The starting design is an antibody Fv set against a DNA-binding transcriptional regulator from Gammaproteobacteria. All complexes here are modelled, and the binding outcomes drawn from them are predictions, not measurements.

Target: MDIFISKKMRNFILLAQTNNIARAAEKIHMTASPFGKSIAALEEQIGYTLFTRKDNNISLNKAGQELYQKLFPVYQRLSAIDNEIHNSGRRSREIG

Starting design: VH: EVQLVQSGAEVKKPGESLKISCKGSGYTFARDVIGWVRQMPGKGLEWMGYIRLVFDVTRYSEKFKVQVTISADKSISTAYLQWSSLKASDTAMYYCARDLPNRKDGGGMDVWGQGTLVTVSS VL: DIVMTQTPLSLSVTPGQPASISCRSSQSVVNGDGVNYLHWYLQKPGQSPQLLIYEASNRASGVPDRFSGSGSGTDFTLKISRVEAEDVGVYYCMQDREYPYTFGQGTKVEIK

Predicted structure:
Amino acid sequence: MDIFISKKMRNFILLAQTNNIARAAEKIHMTASPFGKSIAALEEQIGYTLFTRKDNNISLNKAGQELYQKLFPVYQRLSAIDNEIHNSGRRSREIG
Amino acid sequence: EVQLVQSGAEVKKPGESLKISCKGSGYTFARDVIGWVRQMPGKGLEWMGYIRLVFDVTRYSEKFKVQVTISADKSISTAYLQWSSLKASDTAMYYCARDLPNRKDGGGMDVWGQGTLVTVSS
Amino acid sequence: DIVMTQTPLSLSVTPGQPASISCRSSQSVVNGDGVNYLHWYLQKPGQSPQLLIYEASNRASGVPDRFSGSGSGTDFTLKISRVEAEDVGVYYCMQDREYPYTFGQGTKVEIK
Repeated sequence: MDIFISKKMRNFILLAQTNNIARAAEKIHMTASPFGKSIAALEEQIGYTLFTRKDNNISLNKAGQELYQKLFPVYQRLSAIDNEIHNSGRRSREIG
Repeated sequence: EVQLVQSGAEVKKPGESLKISCKGSGYTFARDVIGWVRQMPGKGLEWMGYIRLVFDVTRYSEKFKVQVTISADKSISTAYLQWSSLKASDTAMYYCARDLPNRKDGGGMDVWGQGTLVTVSS
Repeated sequence: DIVMTQTPLSLSVTPGQPASISCRSSQSVVNGDGVNYLHWYLQKPGQSPQLLIYEASNRASGVPDRFSGSGSGTDFTLKISRVEAEDVGVYYCMQDREYPYTFGQGTKVEIK
């Protein structure tokens, strides 16, 4: 599905929405350990932590919330373009 | 050595615009959080807002959200505080400060500019 | 908004004597990571504020060990074990646990 969405963008968005590494990893058929390492690599590349942990919970920190607010609308627009391409909407309209 | 150097004192009339600057040196400015703090004559410190430069995201205290604009130019390591229409009640000392720690929220403001005195009077 | 209340607002100290400043927040300033988002600043006469203590108890770089911070949650204390002439100024506590960030009213420390 993700023609124009990077793996780092996808993984960040998934974790931000699920607040759970195992659940986020499951959505893309990964186990928790490599998913968590992917997030840590993103944080190192950016130079900021993006999530905090307490007990079994993980959530966006201030930097993470700011990135999510900027990134999510872009993610949604790219996802919409991918869906348009896959649905062949022009072919359906022509038959009509 | 990490330094923030602010633009000089300003004397303005009500209704005039103003943009003051805060220039960083001696480090990588582009990944910083630069906050702005107001101190009215004889009063305490008030947090106005900040800019997180790596994401180009601003946050404001609601008290100041309509009154000022916070911005930056990473290419010259400079943050700005701007009014479109000054009021006499804007007379104050304005400080910029770098927020710490770089990779952790809530680390405090470890480097401060020298302040810019803004005087607004008829 | 989290209201930060300092006591006392003014303090007159004989040189070499201890001083203690209290800061109380209207809500907890501890985050889910267990960190106290509470910092202390000193503004010496005619100068910019300077960071003394971050995260309740950690001395900032270059701050003498006569300064110490303690407390957790909503109640915090800054102590100066032996006040010196260079310690005069206004001391502020500040929280950055949640927006807007807020300062206490300040405590003016003077030498008798």

Numbering is sequential along each chain. Binder residues are marked VH or VL, and unmarked residues are the target's. CDR-H2 lies across Ile46, Tyr48 and the target helix bearing Ala63, Glu66, Leu67 and Lys70. CDR-H1 also reaches Ile46 and Tyr48, while CDR-L3 meets Lys62. Each candidate is built on and compared with the template, the best design so far.

Q: VH Asp56 grazes Lys70. Is VH D56Y tolerated without loss of predicted affinity?

A: Yes, it is about unchanged, and the template stays. Tyrosine also only grazes Lys70, suggesting a peripheral position.

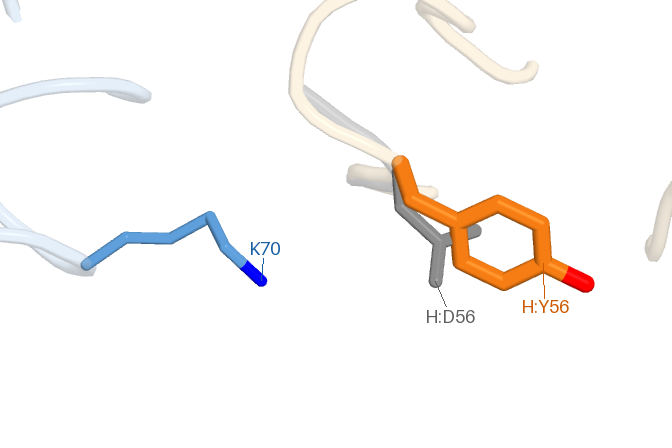
VH D56Y near Lys70, with the old side chain gray, the new one orange and target residues blue. Dashes in these pictures mark polar contacts in a single prediction; a bond that most other predictions lack is treated as absent in the text.

Q: VL Arg97 lightly contacts Lys62. Quick check on VL R97E: gain, loss, or wash?

A: A predicted wash, not carried forward. Glutamate hydrogen-bonds to Lys62 through its backbone, and VH Arg103 gains a bond to the Gly47 backbone. No salt bridge forms, which may be why reversing the charge achieves little.

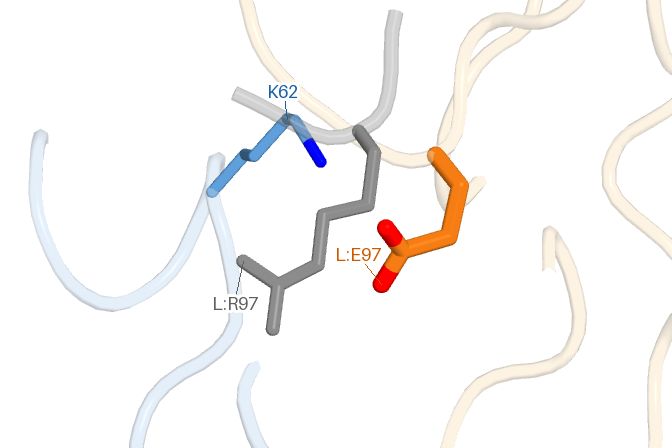
VL R97E beside Lys62.

Q: VH Phe55 nestles against Ile46, Ala63 and Leu67, its backbone hydrogen-bonding to Lys70. What is the expected binding outcome of VH F55L?

A: Likely greatly impaired relative to the template. The candidate cannot be placed reliably. Leucine is hydrophobic too, but probably cannot fill this patch as the ring does.

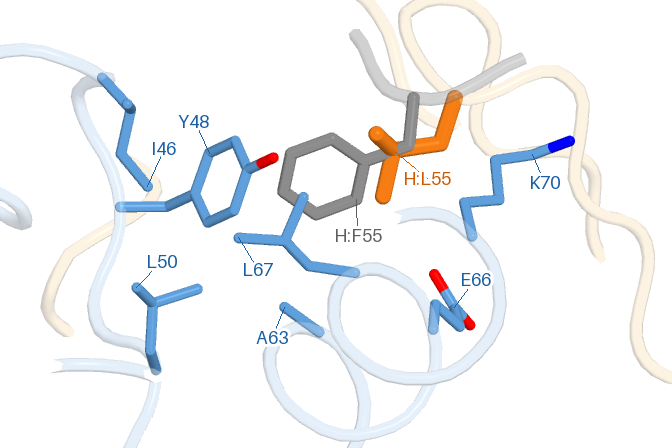
VH F55L among Ile46, Ala63, Leu67 and Lys70.

Q: Is VH F55E, replacing the same ring against Ile46, Ala63 and Leu67, tolerated without loss of modelled affinity?

A: No, predicted affinity falls sharply, and no trustworthy pose emerges. Burying a charge among nonpolar side chains is probably costly.

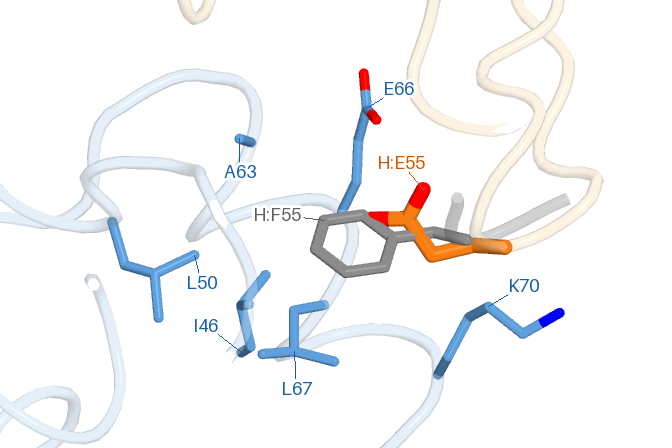
VH F55E laid onto the template's pose, near Ile46, Ala63 and Leu67.

Q: VH Arg59 brushes Glu66, and VL Gly32 brushes Arg53 and Lys54. Is VH R59S/VL G32Y a gain, loss, or wash?

A: A large predicted loss, with the binding mode unresolved. Removing a positive charge near Glu66 or crowding CDR-L1 could be responsible, but the pair does not separate them.

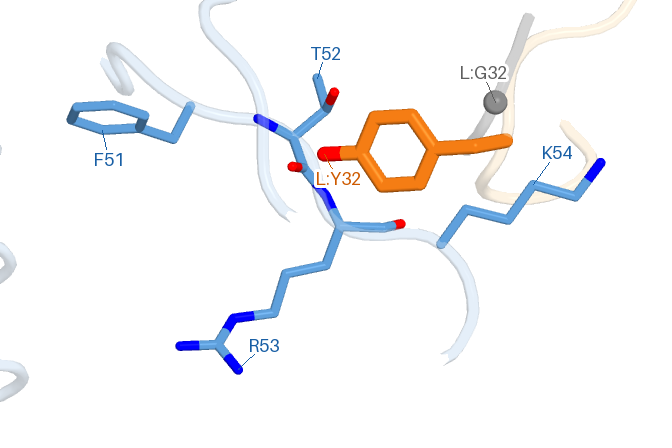
VL G32Y laid onto the template's pose, near Thr52, Arg53 and Lys54.

Q: VH Arg103 skims Gly47 and Tyr48, while VH Asp105 has no lasting target contact. How is VH R103L/D105E expected to bind?

A: Likely comparably to the template, which stays. Leucine rests against Gly47 and Tyr48, and glutamate finds no stable partner. The closer packing brings no evident net benefit.

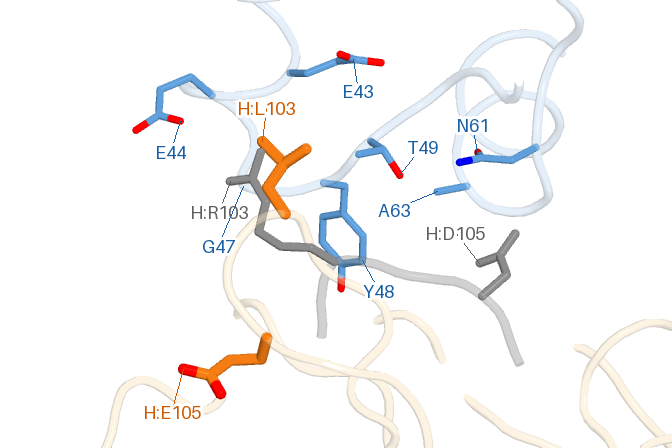
VH R103L/D105E with Glu44, Gly47 and Tyr48.

Q: VL Gly32 sits at the edge of Arg53 and Lys54. Is VL G32S tolerated without loss of computed affinity?

A: Yes, predicted affinity holds, though the substitution is not kept. Serine grazes Lys54 and Ser59, and VL Asp33 settles against Thr52. There seems to be room for a small side chain.

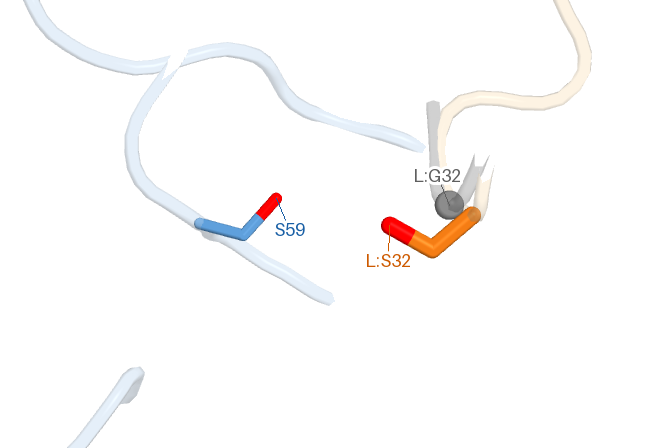
VL G32S near Ser59, with the template laid onto the candidate's pose.

Q: Quick check on VH F55H, changing the ring that meets Ile46, Ala63 and Leu67: gain, loss, or wash?

A: A large predicted loss, without a dependable pose. Histidine is aromatic but smaller and more polar. Taken with leucine and glutamate, it suggests that the patch needs both size and hydrophobicity.

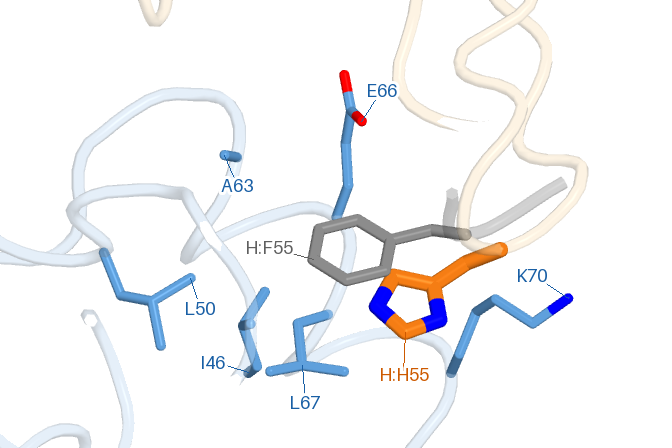
VH F55H laid onto the template's pose, near Ile46, Ala63 and Leu67.

Q: VH Arg52 lies against Tyr48, Ala63 and Glu66, forming a salt bridge with the last. What is expected of VH R52D?

A: Binding is predicted to be severely impaired, and the pose is uncertain. Aspartate presumably gives up the packing and puts a like charge near Glu66.

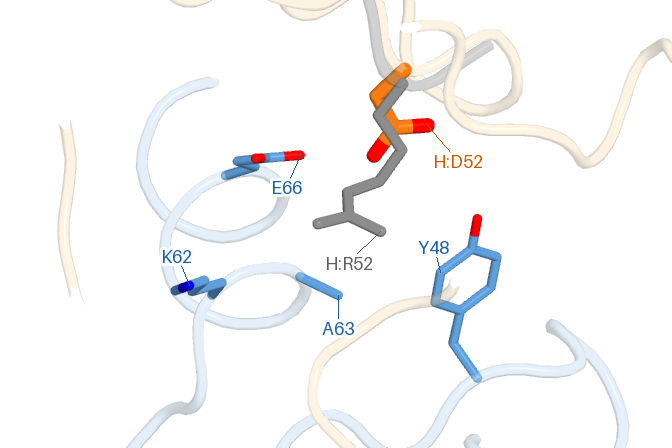
VH R52D laid onto the template's pose, near Tyr48, Ala63 and Glu66.

Q: VH Arg31 hydrogen-bonds to the Ile46 backbone and, through its own backbone, to Tyr48. Is VH R31L tolerated without loss of modelled affinity?

A: No, predicted affinity drops. Leucine keeps the backbone bond, and both it and VH Asn102 now lean on Tyr48. That apparently cannot replace the bond to Ile46, which a hydrocarbon side chain cannot donate.

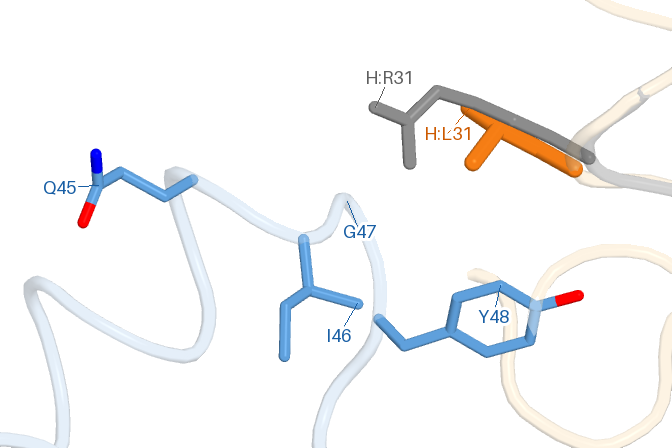
VH R31L beside Gln45, Ile46 and Tyr48.

Q: VH Val54 rests on Tyr48, and VH Asp105 has no regular target partner. Is VH V54I/D105T a gain, loss, or wash?

A: A predicted gain, and this becomes the template. Isoleucine still rests on Tyr48, and threonine remains unengaged. Fuller packing or the removed charge might help, but the contacts do not say which substitution matters.

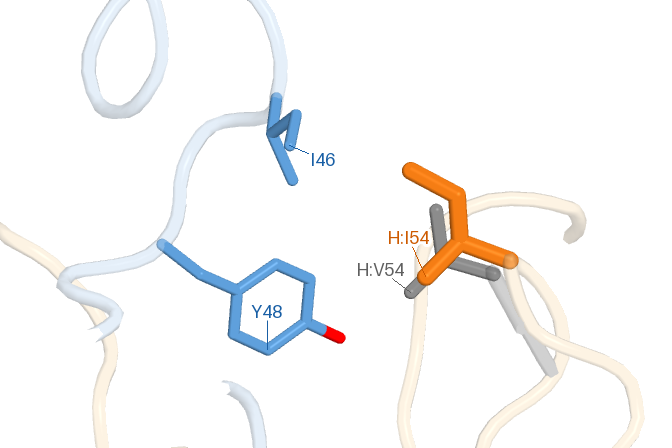
VH V54I beside Ile46 and Tyr48.

Q: VH Asn102 and VL Arg97 hydrogen-bond through their backbones to Thr49 and Lys62, respectively. What binding is expected from VH N102T/VL R97D?

A: Likely comparable to the template, so neither is kept. Threonine only brushes Thr49, aspartate retains the Lys62 bond, and VL Asp96 loses its own bond to Lys62. Why these losses cost so little is unclear.

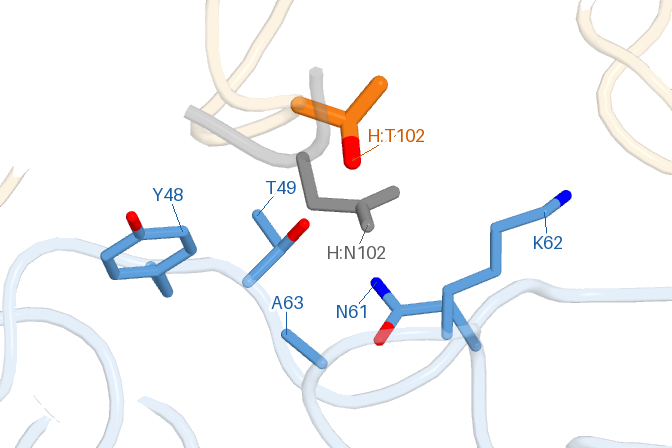
VH N102T near Thr49, Asn61, Lys62 and Ala63.

Q: VH Arg52 still spans Tyr48 and Ala63 and pairs with Glu66. Is VH R52H tolerated without loss of computed affinity?

A: No, predicted affinity is far lower, with no reliable placement. Histidine is shorter and mostly neutral, so, like aspartate, it probably cannot sustain the salt bridge.

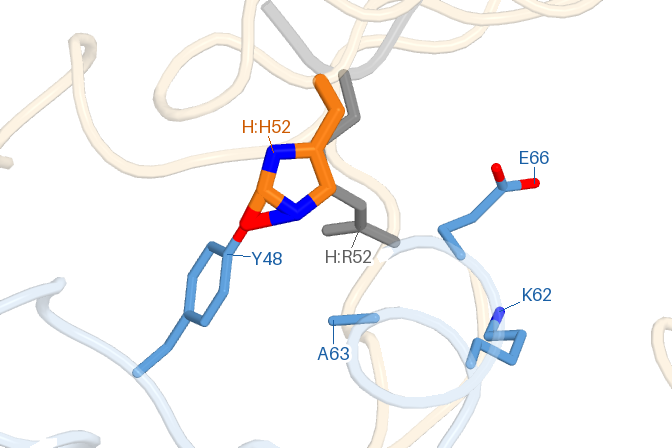
VH R52H near Tyr48, Ala63 and Glu66.

Q: VH Val33 grazes Tyr48, and VL Tyr101 lies against Lys62. Quick check on VH V33F/VL Y101D: gain, loss, or wash?

A: A large predicted loss, and the binding mode is in doubt. Phenylalanine may crowd Tyr48, or the short aspartate may leave Lys62 unsupported; neither effect is isolated.

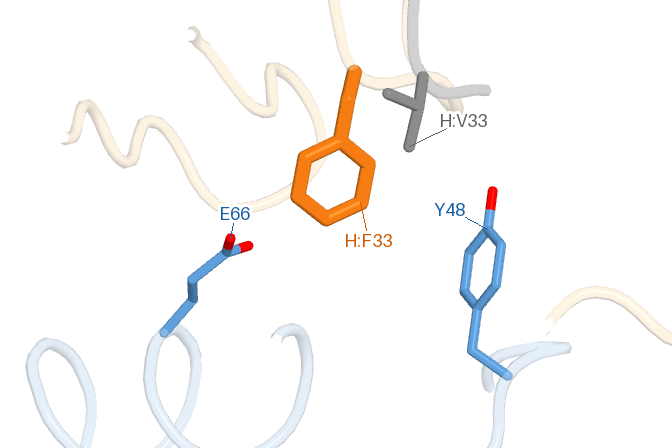
VH V33F near Tyr48 and Glu66.

Q: VH Pro101, in CDR-H3, makes slight contact with Tyr48. What is the expected binding outcome of VH P101F?

A: Likely greatly impaired relative to the template, with no convincing pose. The bulky ring may not fit between the loop and the target.

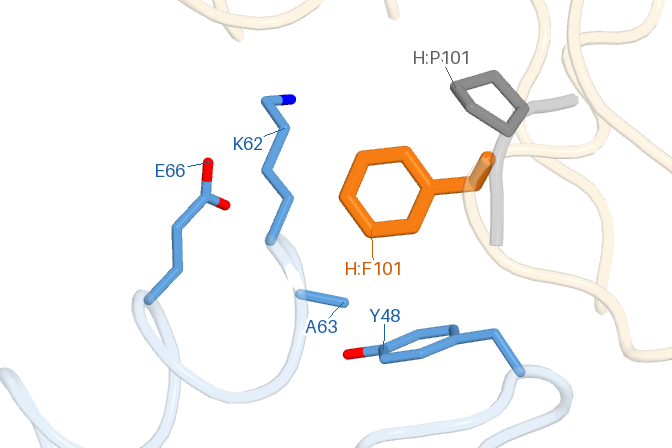
VH P101F near Tyr48, Lys62, Ala63 and Glu66.

Q: Is VH P101D, replacing the same proline at the edge of Tyr48, tolerated without loss of modelled affinity?

A: Yes, predicted affinity even improves, and this becomes the template. Aspartate forms a salt bridge with Lys62. VH Asn102 now rests on Ala63 and hydrogen-bonds to the Lys62 and Ala63 backbones. These gains seem to outweigh the loss of the backbone bond from VL Arg97 to Lys62.

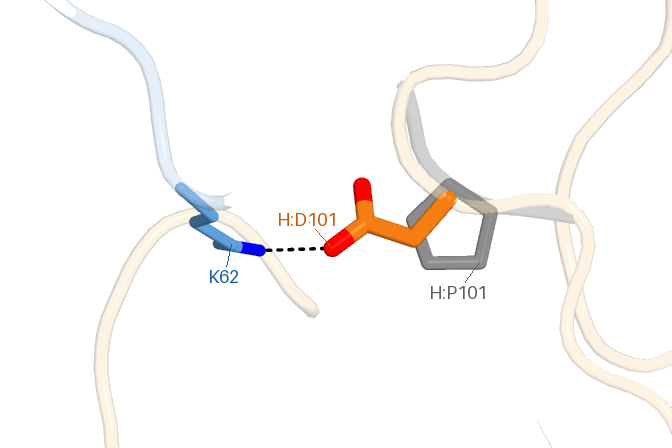
VH P101D beside Lys62.

Q: VH Val57 leans on Glu66 and Lys70, while VL Tyr101 lies along Lys62 and hydrogen-bonds to it. Is VH V57N/VL Y101E a gain, loss, or wash?

A: A predicted wash, so the template stays. Asparagine touches and hydrogen-bonds to Glu66, and glutamate forms a salt bridge with Lys62. VL Asn31 meets Thr52, and the backbones of VL Gly32 and Arg53 pair up. Lost packing against Lys70 and Lys62, plus repulsion as VL Arg97 nears Lys54, may offset these additions.

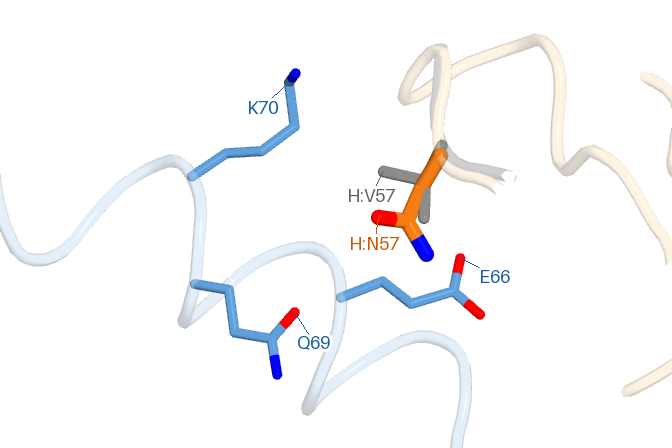
VH V57N near Glu66, Gln69 and Lys70.

Q: VH Val33 now presses against Tyr48. How is VH V33T expected to bind?

A: Likely better than the template, which it replaces. Threonine hydrogen-bonds to Tyr48 through both its backbone and its side chain. It probably helps by supplying a hydroxyl while keeping roughly valine's shape.

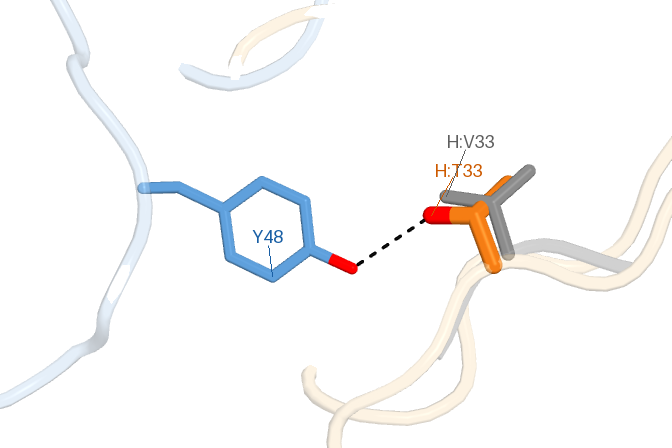
VH V33T beside Tyr48.

The best design overall carries VH V33T/V54I/P101D/D105T, with VL unchanged. It is predicted to bind far better than the starting design, and its interface is modelled with confidence.

Final design: VH: EVQLVQSGAEVKKPGESLKISCKGSGYTFARDTIGWVRQMPGKGLEWMGYIRLIFDVTRYSEKFKVQVTISADKSISTAYLQWSSLKASDTAMYYCARDLDNRKTGGGMDVWGQGTLVTVSS VL: DIVMTQTPLSLSVTPGQPASISCRSSQSVVNGDGVNYLHWYLQKPGQSPQLLIYEASNRASGVPDRFSGSGSGTDFTLKISRVEAEDVGVYYCMQDREYPYTFGQGTKVEIK

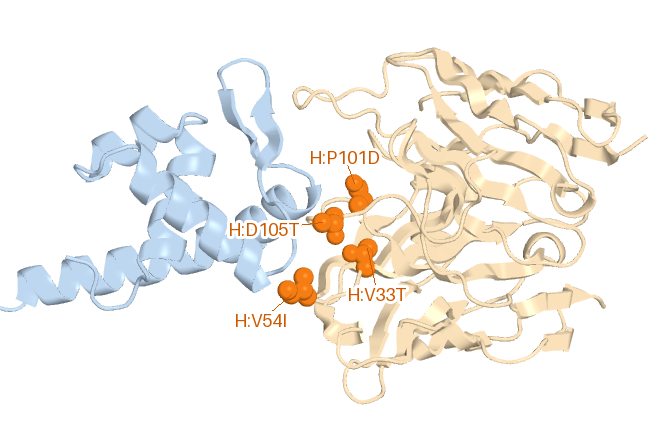
The whole final complex, with the target pale blue, the binder pale orange and side chains that differ from the start as orange spheres.

The predictions favor a CDR-H2 core: a large hydrophobic ring at VH Phe55 for Ile46, Ala63 and Leu67, and a long positive side chain at VH Arg52 for Glu66. Around it, they favor a hydrogen-bond donor at VH Arg31 for the Ile46 backbone, a small hydroxyl-bearing side chain at VH Thr33 for Tyr48, and a short acid at VH Asp101 for Lys62. VH Ile54 covers Ile46 and Tyr48, though its benefit cannot be separated from that of VH Thr105, and CDR-L3 flanks Lys62.

They disfavor smaller or polar replacements for VH Phe55, shorter neutral or acidic ones for VH Arg52, leucine at VH position 31 and a bulky ring at VH position 101. Large rings at VH position 33 and VL position 32 are also suspect, although each is tested only alongside another substitution.